Biochemist: Which surface of the target does this nanobody cover?

Structural biologist: A mostly helical face of a DUF4911 domain-containing protein from a Nitrospinota bacterium, with hydrophobic side chains flanked by charged ones. All structures and binding outcomes here come from computation, not measurement.

Biochemist: The target sequence is: MSLAHKPASTRAQRILLRCAPSVIADVHAIVEACDNVAVVRTLDPEQSVVEIIATPDTFADALGLAQSLERILGAEILHPRPGAASGN

The starting nanobody, our first baseline, is: QVQLVESGGGSVQAGGSLRLSCAASGYTSGIYVVAWFRQAPGKGDERVAVIVSGQDSTNYADSVKGRFTISQDNAKNTVYLQMNSLKPEDTALYYCASDNLFQREDTTVNWGQGTQVTVSS

Here is the predicted structure of the unmutated complex.
């Protein structure tokens, strides 16, 4: 079974987050306040999707941050999907 | 247990000012996001402002930029919303919420019960 040159620990990790257009700027402000955890960019303002990019070393914190954004801002993590088997 | 208590609401004429407080008790260690929301009659909830605890990072809804300022006093675990140049459309129940940004266990949003702001013409 072929994986990338190194396990996921060396590759950038991405989190895709759907959020209402009205809170996209809040997501940016919150992620940027958390120094050196992740980089955030808006993939498409009309689709209301932002991308949070972390290193393998910071991914657990970035995922926790994204989960907090789900709870307080009503965002939805699109990737990685929680409990993929249960999400069928 | 984290508890949030809002205060400072009331009635004011258009153009006036109010300062809301969101006092927290029971925080554990960590970095918290605090947000002010409002719900006007017949409308859905609107996120008004956010602040990350101990950081200079804030953001505001477009409808309140330049008029409202969110700030914090970390020694008192209290977040403030200074509301200036109030308009009748600012009439709403204002409530705060907080969440621990990185703690994943035992992770529920803490909600206050809210404080009413009424702005008359």
């Amino acid at each position: 079974m072929s994986l990338a040159h190194k396990p996921a620990s060396t590759r950038a990790q991405r989190i895709l987050l759907r959020c209402a257009p009205s809170v996209i700027a809040d997501v940016h402000a919150i992620v940027e306040a958390c120094d050196n955890v992740a980089v955030v960019r808006t993939l498409d303002p009309e689709q209301s999707v932002v991308e949070i990019i972390a290193t393998p070393d910071t991914f657990a914190d970035a995922l926790g941050l994204a989960q907090s954004l789900e709870r307080i801002l009503g965002a939805e993590i699109l990737h990685p999907r929680p409990g993929a088997a249960s999400g069928n | 247990q984290v508890q949030l208590v809002e205060s400072g609401g009331g009635s004011v004429q258009a153009g006036g000012s109010l300062r809301l407080s969101c006092a927290a008790s029971g925080y554990t260690s960590g970095i918290y996001v605090v947000a002010w929301f409002r719900q006007a009659p017949g409308k859905g909830d609107e996120r008004v402002a956010v602040i990350v605890s101990g950081q200079d990072s804030t953001n505001y809804a477009d409808s309140v930029k330049g008029r409202f300022t969110i700030s914090q006093d970390n020694a008192k675990n209290t977040v403030y919303l200074q509301m200036n140049s109030l308009k009748p459309e600012d009439t709403a129940l204002y409530y705060c919420a907080s969440d621990n940004l990185f703690q994943r266990e035992d992770t529920t949003v803490n909600w206050g019960q809210g404080t009413q702001v009424t702005v008359s013409s």

Numbering runs sequentially along each chain. What does R104Y do?

Structural biologist: The binder's Arg104, in CDR3, rests against the target's Gly64. The mutant scores far below the baseline and has no reliable docked position. A rigid ring may fit this helix surface worse than a flexible chain.

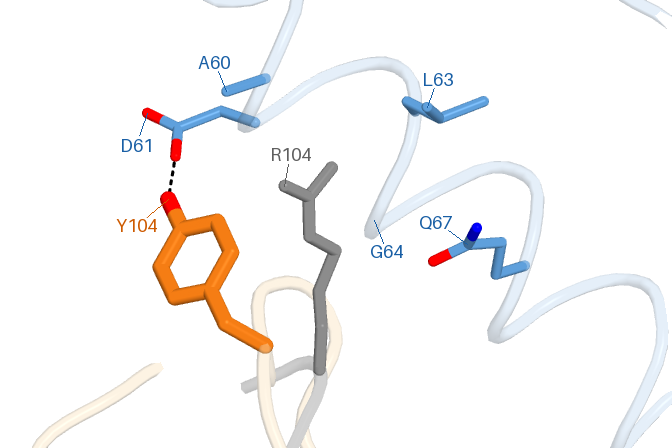
R104Y near target Asp61, Gly64 and Gln67, with the old side chain gray, the new one orange and target residues blue. Only one of the repeated predictions is pictured each time, with dashes for its possible hydrogen bonds; the text counts only contacts that most of the models share.

Biochemist: And R104E?

Structural biologist: This puts an acid at the same Gly64 contact, and it underperforms in silico. Glu104 finds no lasting partner, and binder Val109 loses target Ile72, though binder Thr107 gains a backbone hydrogen bond to target Arg71. Arginine's reach or charge probably matters.

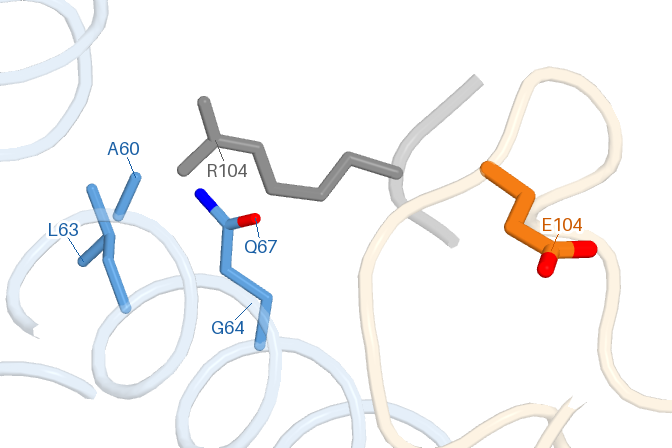
R104E near target Gly64 and Gln67.

Biochemist: What about V52E in CDR2?

Structural biologist: Val52 sits against target Ile30 and Ala33. The mutant comes out far behind in the prediction, with its placement uncertain. Burying a charge on that nonpolar patch is probably costly.

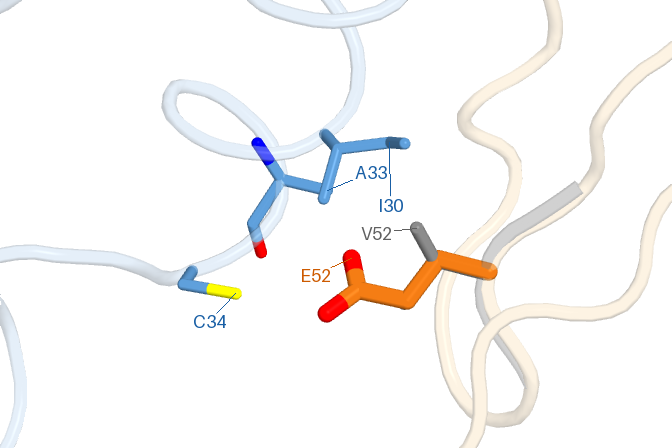
V52E, overlaid on the baseline pose, near target Ile30 and Ala33.

Biochemist: And V52A?

Structural biologist: That trims the same contact with Ile30 and Ala33, and is predicted to be very harmful. No convincing complex forms. Being nonpolar seems insufficient without valine's bulk.

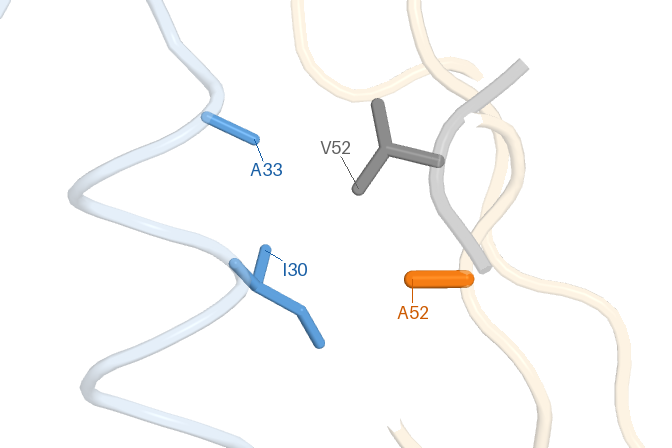
V52A near target Ile30 and Ala33.

Biochemist: How about S57D with N59D?

Structural biologist: In CDR2, Ser57 hydrogen-bonds to the backbone of target Ala29 and touches Ala33. Asn59 contacts target Ala25 and hydrogen-bonds to Asp26. The pair scores far below the baseline, without a dependable pose. Repulsion from Asp26 is plausible, but neither mutation is isolated.

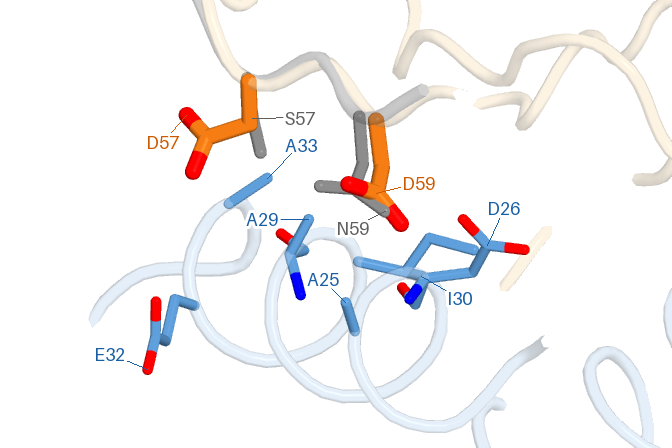
S57D and N59D near target Asp26, Ala29 and Ala33.

Biochemist: What happens with L101V in CDR3?

Structural biologist: Leu101 lies against target Ile30 and Leu65, and shares a backbone hydrogen bond with Leu65. The modelled interaction gets much weaker, and the docking becomes uncertain. Valine may be too short to span both residues.

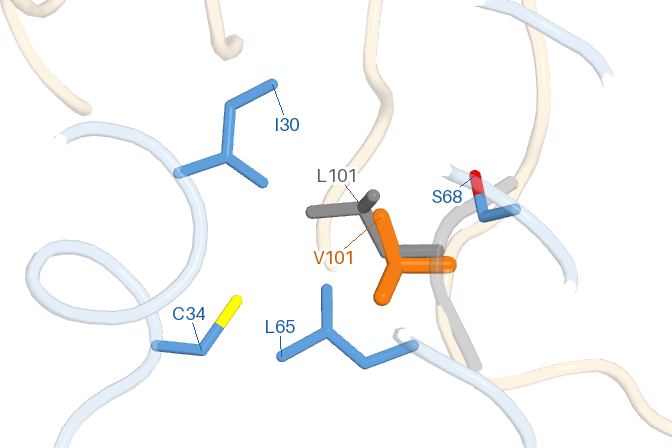
L101V near target Ile30 and Leu65.

Biochemist: And next door, F102W?

Structural biologist: Phe102 nestles among target Cys34, Val37, Asp61 and Leu65. The mutant underperforms badly in silico, with no trustworthy placement. The larger indole may not fit that space.

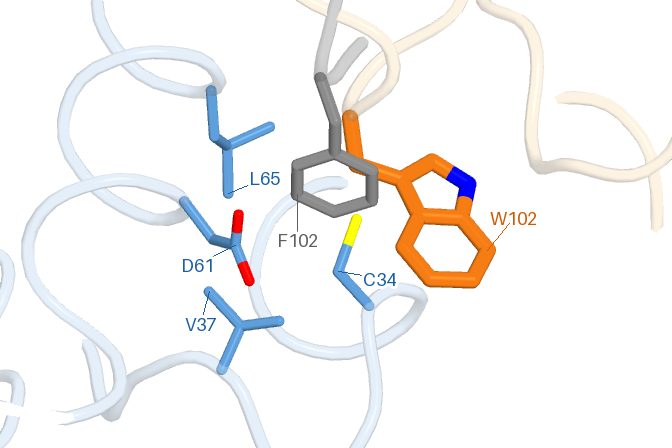
F102W near target Cys34, Val37, Asp61 and Leu65.

Biochemist: What does V33L do in CDR1?

Structural biologist: Val33 touches target Ile30 and Ile72. The mutant falls far behind in the prediction. Leucine keeps both contacts, but binder Arg47 and Val50 stop packing against target Asp26, and binder Ala97 loses Ile72. The extra length may prop the surfaces apart.

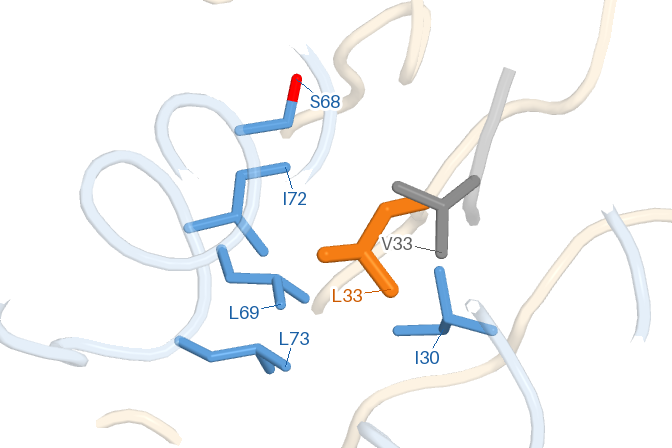
V33L near target Ile30 and Ile72.

Biochemist: How does N59L with T107A fare?

Structural biologist: Asn59 hydrogen-bonds to target Asp26, while Thr107 in CDR3 leans on target Arg71. The combination is predicted to be very harmful and leaves the pose unresolved. Leucine cannot make that hydrogen bond, but shortening Thr107 could also contribute.

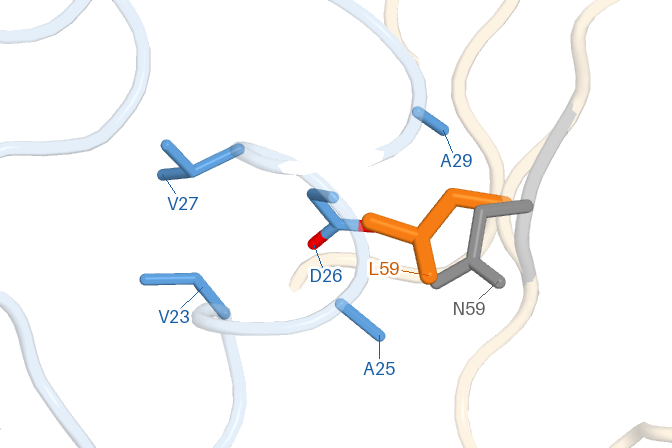
N59L, overlaid on the baseline pose, near target Ala25 and Asp26.

Biochemist: And S57W with N59K?

Structural biologist: These replace the hydrogen-bonding side chains facing target Ala29 and Asp26. The mutant scores far below the baseline and docks unreliably. Lysine could in principle pair with Asp26, but either larger residue might crowd the helix.

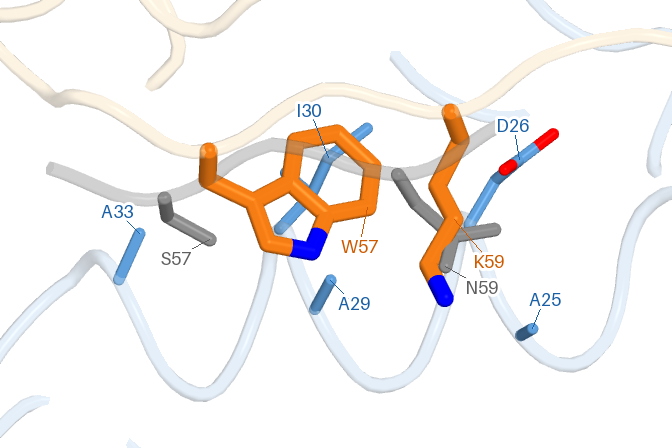
S57W and N59K near target Asp26, Ala29 and Ala33.

Biochemist: What about S57G?

Structural biologist: It removes the side chain at target Ala29 and Ala33. The mutant comes out ahead in the prediction and becomes the baseline. Gly57 only grazes those alanines, while binder Arg104 gains contact with target Leu63. Serine's hydrogen bond appears dispensable, and glycine may let CDR2 settle more comfortably.

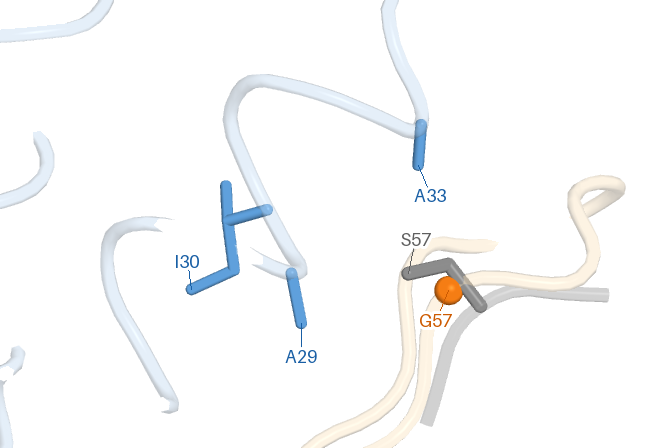
S57G near target Ala29 and Ala33.

Biochemist: And E105G on that background?

Structural biologist: Glu105, in CDR3, just brushes target Gln67. The modelled interaction gets stronger, so this mutation is carried forward too. Gly105 makes a backbone hydrogen bond to Gln67, perhaps because its flexibility lets the loop approach.

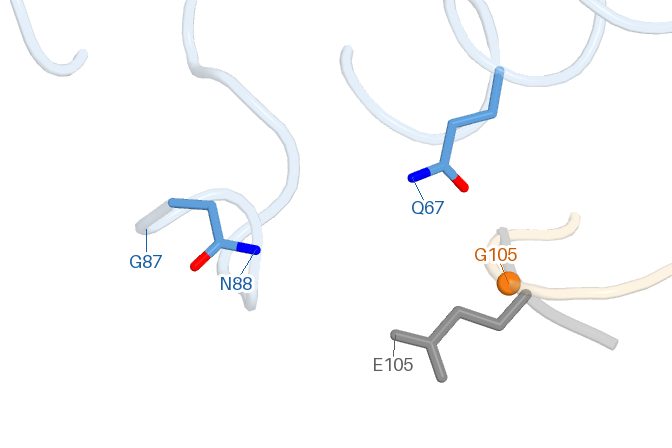
E105G near target Gln67.

Biochemist: What do N59I and G105T do together?

Structural biologist: Asn59 bonds to target Asp26, and Gly105 to target Gln67. The mutant underperforms severely in silico, with no settled pose. Isoleucine cannot bond to Asp26, and threonine restricts the backbone; either could be responsible.

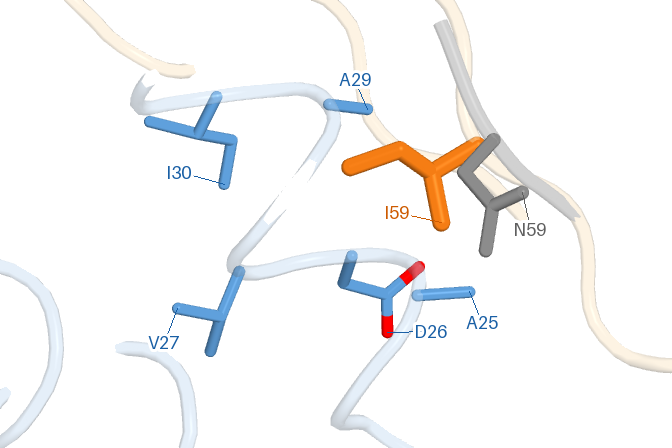
N59I, overlaid on the baseline pose, near target Ala25 and Asp26.

Biochemist: How about R104N?

Structural biologist: In this baseline, Arg104 touches target Gly64 and Gln67. The mutant scores lower. Asn104 holds no persistent contact, and backbone hydrogen bonds vanish from binder Asn100 and Gln103 to target Arg71, and from Gly105 to Gln67. Arginine may help position the whole loop.

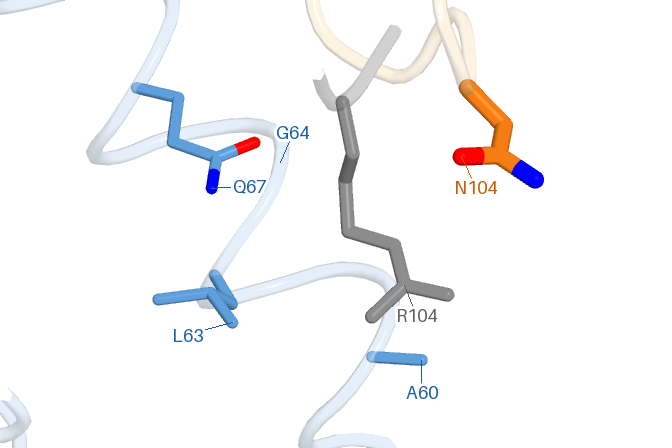
R104N near target Gly64 and Gln67.

Biochemist: And V52Y with V109Y?

Structural biologist: Val52 covers target Ile30 and Ala33, and Val109 in CDR3 meets target Arg71 and Ile72. The modelled interaction gets far weaker, and no credible pose emerges. Either ring could be too bulky for a valine's place.

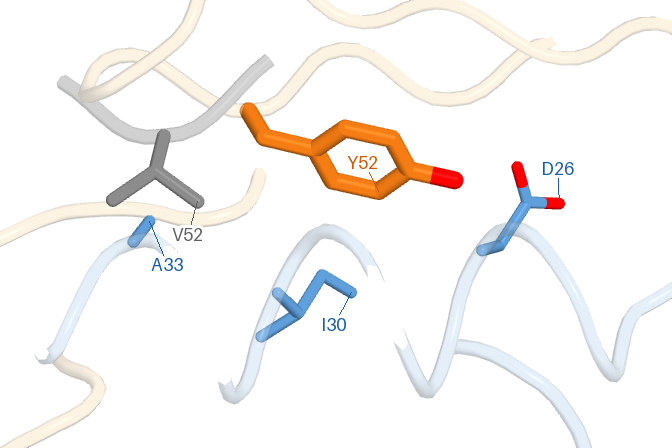
V52Y near target Ile30 and Ala33.

Biochemist: What about G57S with L101F?

Structural biologist: Gly57 skims target Ala29 and Ala33, while Leu101 bridges target Ile30 and Leu65. The mutant lands far behind in the prediction, its docking uncertain. Since the starting design docks with Ser57, a poorly fitting phenylalanine is the likelier cause, though it is not isolated.

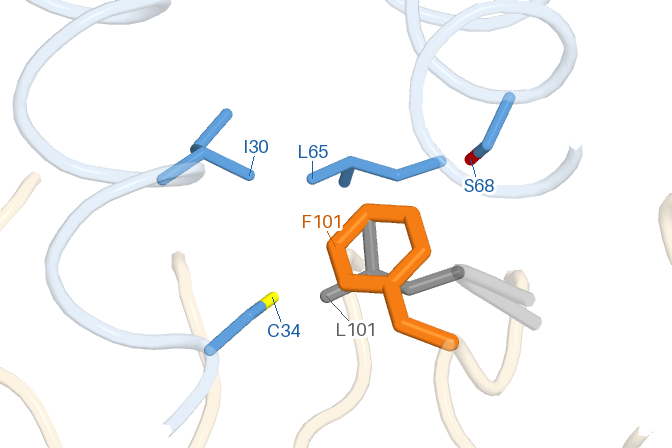
L101F near target Ile30 and Leu65.

Biochemist: What does N100R do?

Structural biologist: Asn100, in CDR3, makes a backbone hydrogen bond to target Arg71. The mutation is predicted to be harmful. Arg100 makes only glancing contact with target Ser68 and Arg71. Binder Asp99 gains packing against Ser68, but Leu101 loses Ile30 and its backbone bond to Leu65, suggesting that the loop shifts.

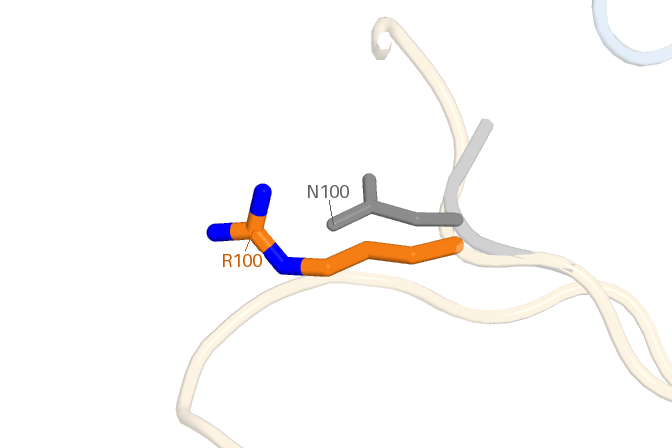
N100R, with no target residue close enough to be drawn.

Biochemist: And Q55K with T108P?

Structural biologist: Gln55 in CDR2 now only grazes target Ala33, and Thr108 in CDR3 has no regular target partner. The pair outperforms the baseline in silico and replaces it. Lys55 and Pro108 are just as peripheral, so contacts do not explain the gain. Proline might stiffen CDR3, but neither mutation can be credited alone.

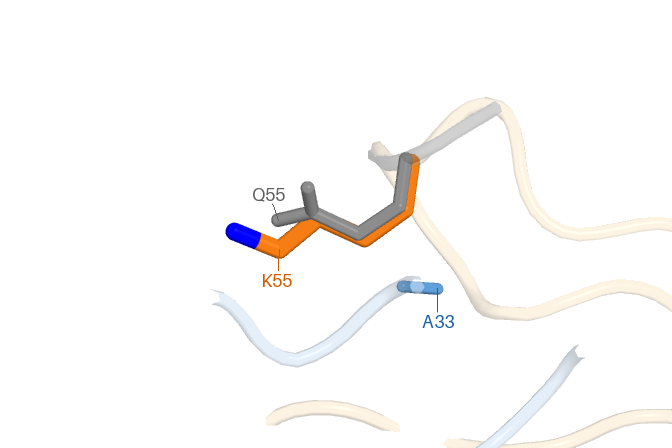
Q55K near target Ala33.

Biochemist: How does V50T with T107D fare?

Structural biologist: Val50 in CDR2 rests against target Asp26 and Ile30, and Thr107 hydrogen-bonds to target Arg71. The mutant scores far below the baseline. Thr50 merely skims target Asp26 and Leu73, and Asp107 hardly reaches Arg71 despite its opposite charge. Either lost contact could matter.

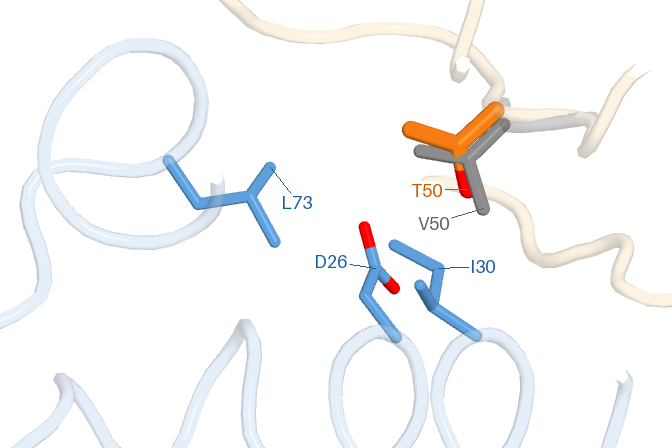
V50T near target Asp26, Ile30 and Leu73.

Biochemist: Which design is best overall?

Structural biologist: The one carrying Q55K, S57G, E105G and T108P. It comes out far ahead of the start in the prediction, with a confidently modelled interface.

Its sequence is: QVQLVESGGGSVQAGGSLRLSCAASGYTSGIYVVAWFRQAPGKGDERVAVIVSGKDGTNYADSVKGRFTISQDNAKNTVYLQMNSLKPEDTALYYCASDNLFQRGDTPVNWGQGTQVTVSS

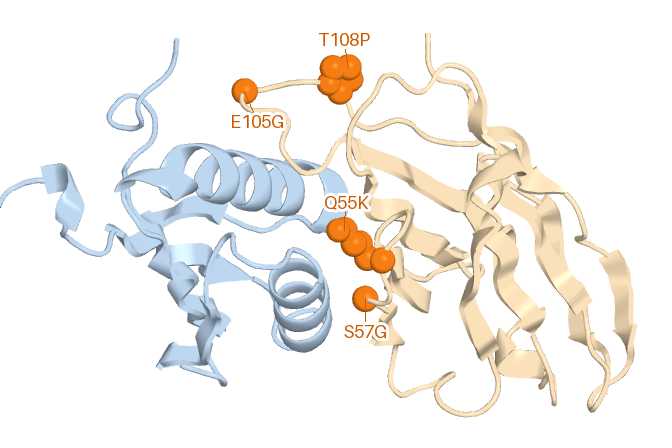
The final complex, with the target pale blue, the binder pale orange and side chains that differ from the start as orange spheres.

Biochemist: So what does this target want from a binder?

Structural biologist: The predictions favor closely sized hydrophobic side chains at the center. Binder Val33, Val50 and Val52 surround target Ile30, Leu101 reaches Ile30 and Leu65, Phe102 fills the space by Cys34 and Val37, and Ala97 and Val109 cover Ile72.

Around these, they favor keeping the polar partners: binder Arg47 and Asn59 for target Asp26, Asp99 for Ser68 and Arg71, and Thr107 for Arg71. Support for these comes from modelled contacts and, for Asn59 and Thr107, paired mutations. In CDR3, Asn100 and Arg104 seem to sustain the backbone hydrogen bonds to the target.

The predicted gains lie at the edges, with glycine at binder positions 57 and 105, and Lys55 together with Pro108. The predictions argue against resizing the central side chains, placing an acid against target Ile30, or assuming that an opposite charge nearby will form a salt bridge.